The target is a bacterial HicB family protein.

Target sequence: MKQSFTASVWQEEGLFVAQCLEVDIASQGETEEEALVNLKEAMELHFETPIATVLPEIKKFQAEVSVA

Starting nanobody, numbered sequentially along the chain: QVQLQESGGGLEQPGGSLRLSCATSGVNFGSYTLGWYRQAPGKQRELVATFLGVRSTKYADFVEGRFTISRDNAKNTVYLQMNGLRPEDTAVYYCHARNFLGPGLPSEHYWGQGTQVTVSS

Here is the predicted structure of the unmutated complex.
């Protein structure tokens, strides 16, 4: 399966976290690259499991929000 | 509902071995990472070993190759094989699950009740 996915990458407690936006899968790494490699491996395992998965549509929107 | 139940602690002599088990329920291995922490009397809880991904793992420096984290997905169980035990390994060992909620949100942390490991000097 060859498909583009979107990941959020950030740091928590000294580790990089990579989380896929389209499916509920996340991984960590000591570098951003490691976190993304680990995420890819977790996603490959997820898609090998015979489950029905509905992929979400990711949309951008603009909003003015009031913050105190 | 996430539940973590540890077992396998006990009293050992230096150089001995123990295998800790953590039975999990309510954990999605795709979005949670699992690991082991420990807390000795008068000390802060500290990482021992954790999964970073499906196969990738991280160990604290004090482990020095003596412990191995593993899992059996069919049994929803995570293990910590502890070899070469030392008196300084005496602590309560906690199973830990971490769920990432996204950027800007703190991770959720779940802990077992802990299992006591005591290594006599």
């Amino acid at each position: 399966m060859k498909q583009s996915f979107t990941a959020s990458v950030w740091q928590e407690e000294g580790l990089f976290v990579a989380q896929c936006l389209e499916v509920d899968i996340a991984s960590q790494g000591e570098t951003e690259e490691e976190a993304l490699v680990n995420l890819k491996e977790a996603m490959e395992l997820h898609f090998e499991t015979p489950i029905a998965t509905v992929l979400p549509e990711i949309k951008k929107f603009q909003a003015e929000v009031s913050v105190a | 509902q996430v539940q973590l139940q540890e077992s396998g602690g006990g009293l050992e002599q230096p150089g001995g071995s123990l295998r800790l088990s953590c039975a999990t329920s309510g954990v999605n291995f795709g979005s949670y990472t699992l690991g082991w922490y420990r807390q000795a009397p008068g000390k802060q809880r500290e990482l021992v070993a954790t999964f970073l991904g499906v196969r990738s793992t991280k160990y604290a420096d004090f482990v020095e190759g003596r412990f191995t984290i593993s899992r059996d997905n069919a049994k929803n169980t995570v293990y910590l094989q502890m070899n070469g035990l030392r008196p300084e390994d005496t602590a309560v060992y906690y199973c830990h699950a971490r769920n990432f909620l996204g950027p800007g949100l703190p991770s959720e942390h779940y802990w077992g009740q802990g299992t006591q490991v005591t290594v006599s000097s």

Every structure and effect described here is predicted, and none comes from measurement.

## Round 1

Problem. In the binder's CDR3 loop, the G102 backbone hydrogen-bonds to target Q19, and S107 to target E12. Imagine a version differing only by G102->P and S107->N. How would its affinity compare?

Solution. Predicted affinity is lower, so the starting design remains the running best. No reliable bound arrangement emerges. Proline may restrict the loop, but either substitution could be responsible.

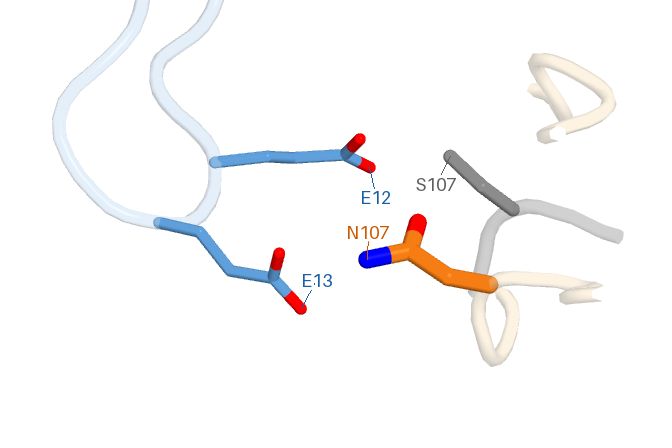
Binder S107->N near target E12 and E13, with the old side chain gray, the new one orange and target residues blue. The close-ups each come from a single predicted structure, whose polar contacts are dashed; some don't hold up in repeat predictions, and the text doesn't count them.

## Round 2

Problem. Binder G30 in CDR1 makes a backbone-to-backbone hydrogen bond with target A26, while R98 in CDR3 forms salt bridges with target E12 and E13. With G30->I and R98->L, is binding tightened or loosened?

Solution. Tightened, by prediction, and both substitutions are kept. I30 rests against target A42 and L45, while L98 has no lasting contact. Binder S31 also gains contacts with target D24 and I25. Covering a nonpolar helix patch plausibly outweighs the lost salt bridges, though neither substitution is tested alone.

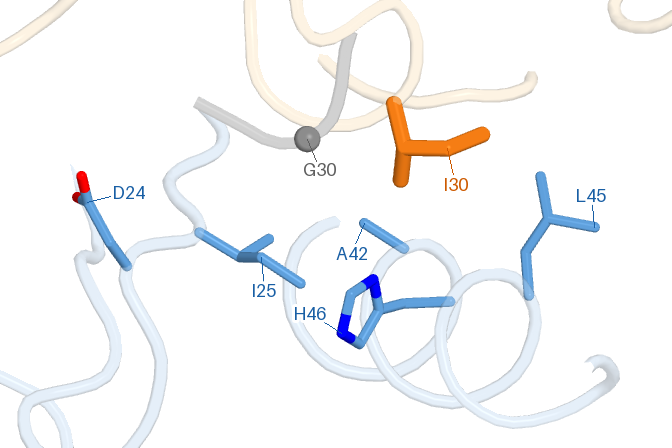
Binder G30->I near target I25, A42, L45 and H46.

## Round 3

Problem. Binder I30 touches target A42 and L45. L52 in CDR2 lies against target Q28, their backbones hydrogen-bonded. Choose one label for I30->K with L52->N: beneficial, detrimental or neutral.

Solution. Strongly detrimental, as modelled. The binder cannot be placed with confidence. Both substitutions turn nonpolar contact residues polar, and burying such groups without partners is probably costly.

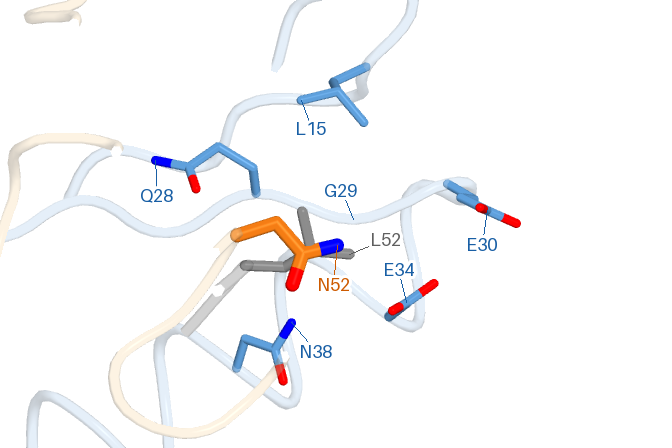
Binder L52->N near target L15, Q28 and G29.

## Round 4

Problem. In CDR1, binder Y32 has no consistent contact, and T33 hydrogen-bonds to target Q28. How would Y32->W and T33->A change the interaction?

Solution. They are predicted to strengthen it greatly, and both join the running best. W32 and A33 only graze target Q28, but other contacts shift. Binder S31 exchanges its bond to target D24 for contacts with A26 and Q28, L52 reaches target L15, and F100 leaves target W10 and Q19. The gain may come from the loops settling differently, and it belongs to the pair together.

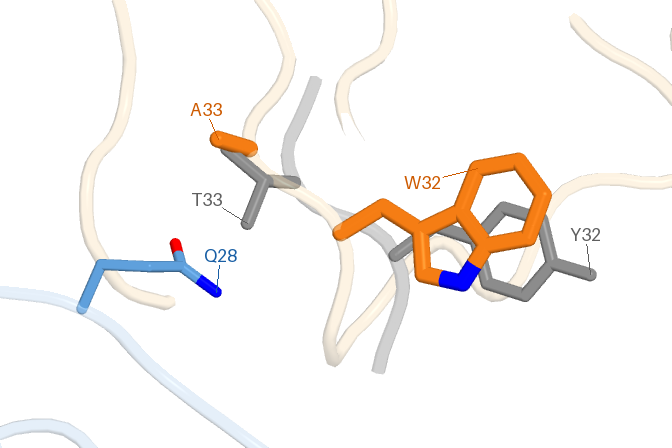
Binder Y32->W and T33->A beside target Q28.

## Round 5

Problem. Binder L52 touches target L15, Q28 and G29 and bonds to the Q28 backbone. F100 in CDR3 covers target E12, E13, L15, V17 and Q28. Should L52->F with F100->L be avoided?

Solution. Yes, predicted binding drops. F52 touches target L15, Q28 and E30 but loses the backbone bond, and L100 no longer reaches target Q28. New backbone bonds from binder G53 and L101 do not compensate. Both replacements are nonpolar, which suggests that shape matters too.

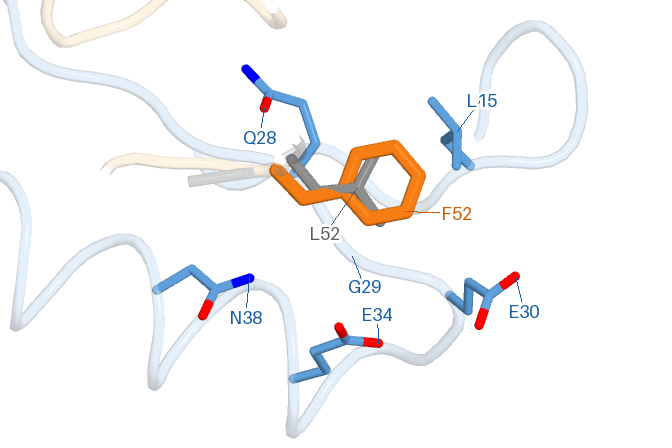
Binder L52->F near target L15, Q28, G29 and E30.

## Round 6

Problem. Binder R55 in CDR2 forms a salt bridge with target E41, and G102 now just brushes target W10 and E12. If only R55->A and G102->A distinguish a variant from the running best, how does its affinity compare?

Solution. Computed affinity is lower. A55 hardly reaches target E41, A102 remains peripheral, and binder F100 loses target E13. The missing salt bridge is a likely cause, although the glycine substitution may contribute.

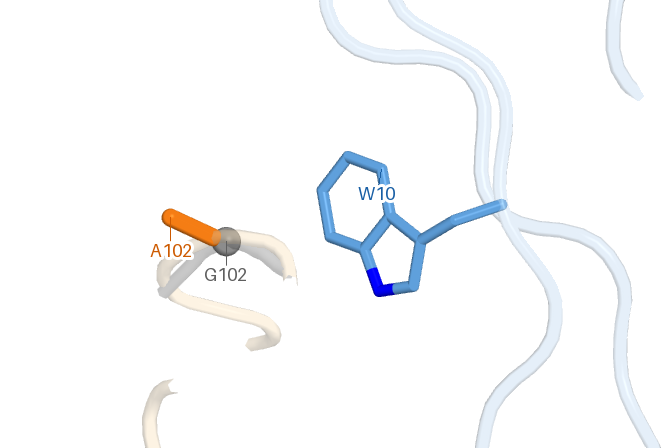
Binder G102->A beside target W10.

## Round 7

Problem. Binder V54 in CDR2 sits against E41, A42 and L45 of the target helix. Does V54->R tighten or loosen binding?

Solution. It loosens it sharply in the prediction. R54 retains only target L45, while binder I30 loses target L45 and L52 loses its packing against target Q28. A long, charged side chain seems to suit this largely nonpolar spot poorly, despite the nearby glutamate.

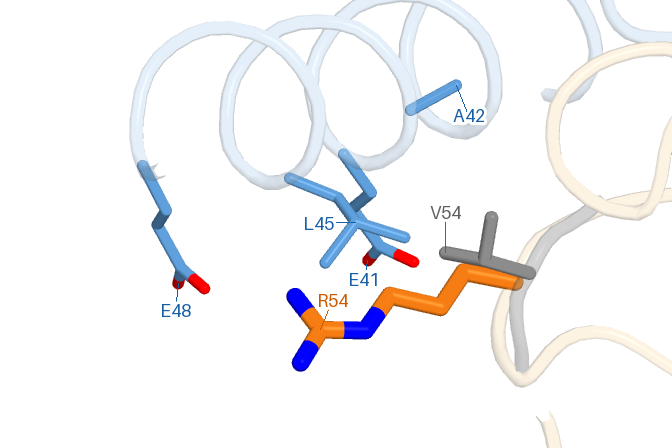
Binder V54->R near target E41, A42, L45 and E48.

## Round 8

Problem. Binder S31 in CDR1 touches target I25 and A26 and hydrogen-bonds to A26 and Q28. P106 in CDR3 skims target E12. Is S31->K with P106->M beneficial, detrimental or neutral?

Solution. Detrimental, by a wide predicted margin. There is no dependable complex to inspect. Lysine may be too large to fit against the target strand, but losing proline could also unsettle CDR3.

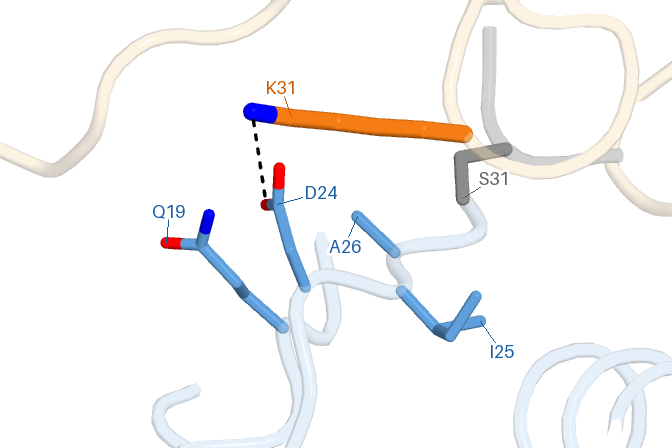
Binder S31->K near target D24, I25 and A26.

## Round 9

Problem. Binder S31 still lies against target I25 and A26, bonding to A26 through its side chain and to Q28 through its backbone. How would S31->G alter the interaction?

Solution. It is expected to strengthen it, and G31 is carried forward. Its backbone bonds to target S27 and Q28. Binder I30 gains target H46 and A33 settles against target Q28, although V54 loses target A42 and S56 its bond to target N38. Removing the side chain probably lets CDR1 fit the strand more closely.

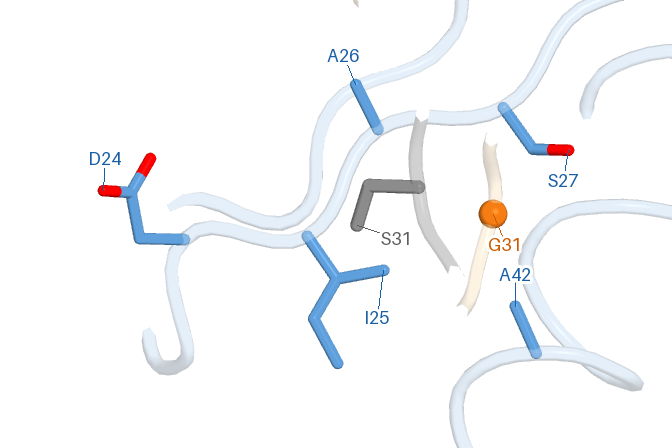
Binder S31->G near target I25, A26 and S27.

## Round 10

Problem. Binder F100 spans target E12, E13, L15, V17 and Q28. Is F100->S a substitution to avoid?

Solution. Yes, modelled binding falls steeply. S100 touches target V17 and hydrogen-bonds to Q28, while binder S107 switches from target E13 to E12. A small polar group apparently cannot replace the ring's broad coverage of the strands.

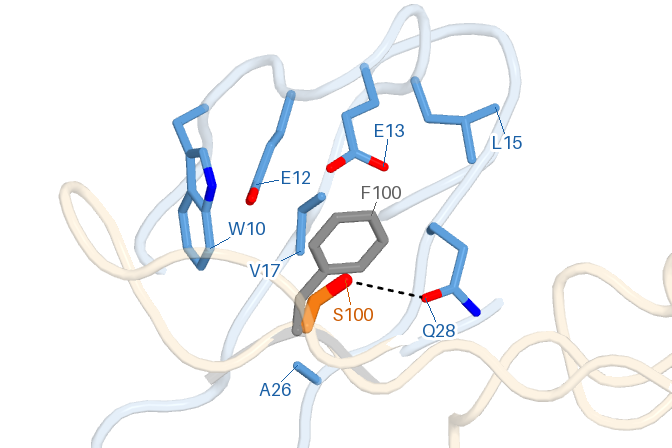
Binder F100->S near target E12, E13, L15, V17 and Q28.

## Round 11

Problem. Binder V54 touches target E41 and L45, and P103 in CDR3 rests on target W10. Picture the running best with V54->E and P103->Q. Where would its affinity stand?

Solution. Much lower, by prediction. E54 touches target E41, A42 and L45, and Q103 still meets target W10, though binder G31 loses its bond to target S27. Since packing survives, the cost may lie in placing a negative charge on a nonpolar patch beside target E41. This round alone cannot separate the substitutions.

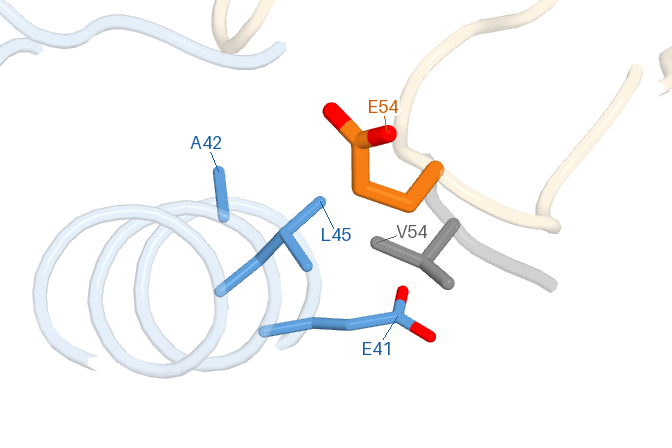
Binder V54->E near target E41, A42 and L45.

## Round 12

Problem. Binder P103 lies on target W10, and L105 in CDR3 grazes target E12. With P103->Q and L105->R, is binding tighter or looser?

Solution. Seemingly neither, as computed, so the running best stands. Q103 has no stable contact, and R105 only brushes target E12 and Q19. The proline contact looks dispensable, which points toward V54->E as the main liability in round 11.

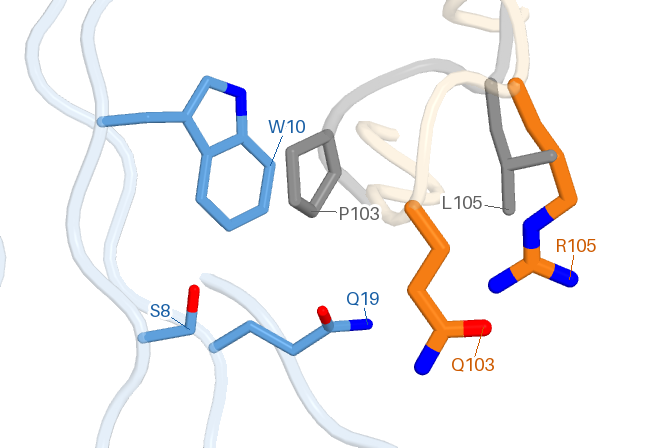
Binder P103->Q and L105->R near target S8, W10 and Q19.

## Round 13

Problem. Binder L105 makes only glancing contact with target E12. Which label fits L105->R alone: beneficial, detrimental or neutral?

Solution. Neutral in the prediction, and it is not kept. R105 likewise scarcely meets target E12 and forms no salt bridge. The position is probably too peripheral for an opposite charge to help.

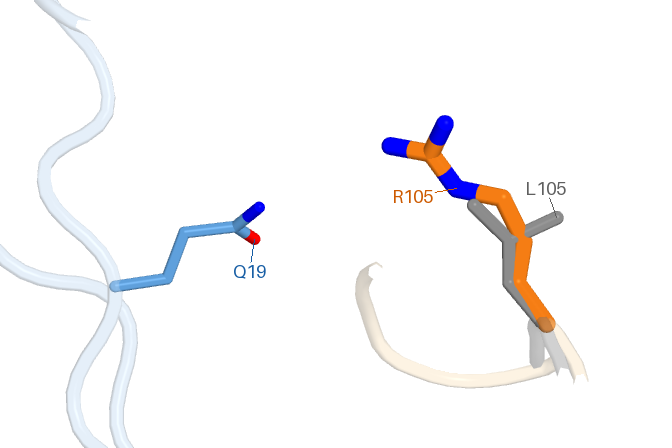
Binder L105->R beside target Q19.

## Round 14

Problem. Binder S56 in CDR2 hydrogen-bonds to target E34, while L105 skims target E12. What would S56->R and L105->Y do to the interaction?

Solution. They are predicted to weaken it. R56 lies against target E34 and N38 without a hydrogen bond or salt bridge, and Y105 stays marginal. Binder V54 regains target A42, but L52 loses target G29. Losing serine's short polar link is the likelier cause, though it is not isolated.

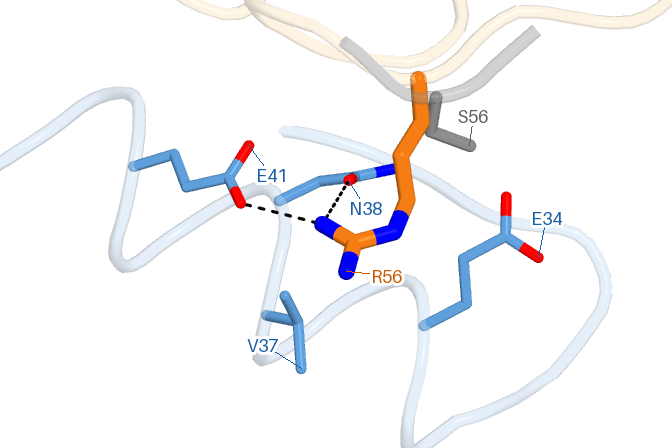
Binder S56->R near target E34 and N38.

## Round 15

Problem. Binder G102 lightly touches target W10, E12 and Q19, and S107 hydrogen-bonds to target E13. Should G102->N with S107->H be avoided?

Solution. Yes, expected binding drops heavily. The bound arrangement is too uncertain for contacts to explain why. As in round 1, larger residues at these two positions may disturb the shape of CDR3.

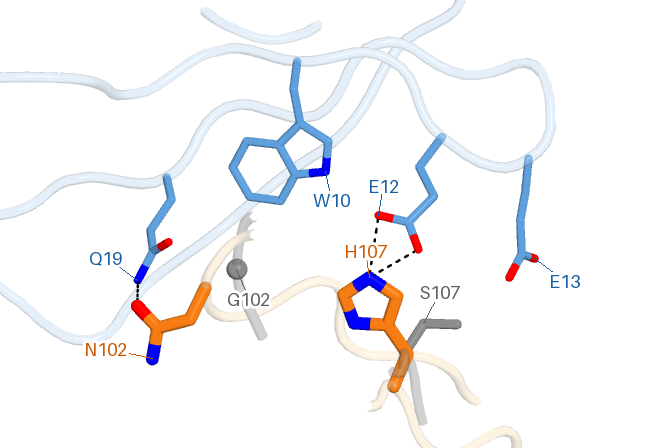
Binder G102->N and S107->H near target W10, E12, E13 and Q19.

## Round 16

Problem. Binder I30 nestles among target I25, A42, L45 and H46, and F100 covers target E12, E13, L15, V17 and Q28. Imagine making only I30->T and F100->Y. How would affinity compare with the running best?

Solution. Predicted affinity is far lower. T30 keeps only target A42, and Y100 loses target E13 and L15. Binder G31, K58 and S107 lose polar links to target S27, E30 and E13, respectively. Each substitution brings a hydroxyl to a largely nonpolar contact, so either or both could be responsible.

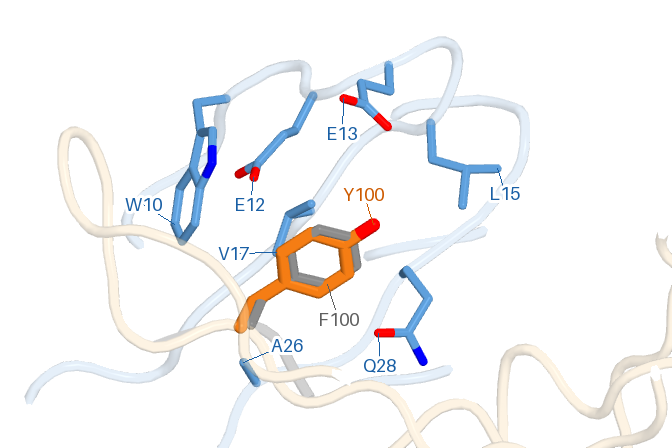
Binder F100->Y near target E12, E13, L15, V17 and Q28.

## What the predictions favor

The overall best design comes from round 9 and carries G30->I, S31->G, Y32->W, T33->A and R98->L. It is predicted to bind far better than the start, with moderate confidence in its modelled interface.

Final sequence: QVQLQESGGGLEQPGGSLRLSCATSGVNFIGWALGWYRQAPGKQRELVATFLGVRSTKYADFVEGRFTISRDNAKNTVYLQMNGLRPEDTAVYYCHALNFLGPGLPSEHYWGQGTQVTVSS

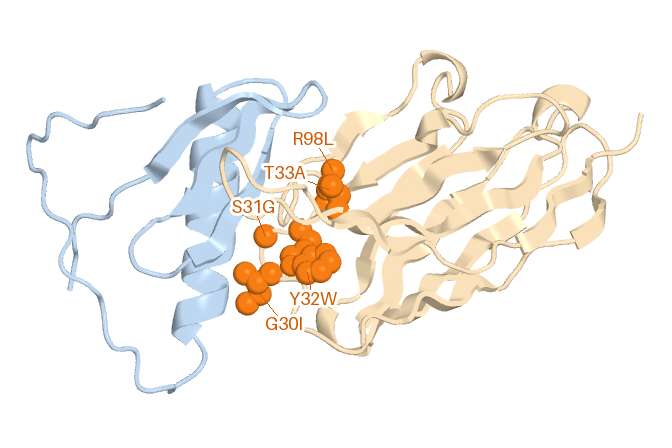
The final complex, with the target pale blue, the binder pale orange and side chains that differ from the start as orange spheres.

The predictions favor well-fitted nonpolar side chains on two target surfaces. Binder I30 and V54 cover the helix around target A42 and L45, while L52 and F100 cover the strands around target L15, V17 and Q28. Glycine at binder position 31 supports backbone bonding to target S27 and Q28, and binder W32 and A33 are favored as a pair.

Around this core, binder R55, S56 and K58 offer positive charges or a short hydroxyl to target E41, E34 and E30, respectively, and binder S107 and H109 bond to target E13. Binder positions 103 and 105 appear more tolerant.

The predictions argue against a charge at binder position 54 and against shrinking F100 to serine. Paired substitutions also suggest, less directly, avoiding polar residues at binder positions 30 and 52, bulk at 31, 56, 102 and 107, and removal of the R55 salt bridge.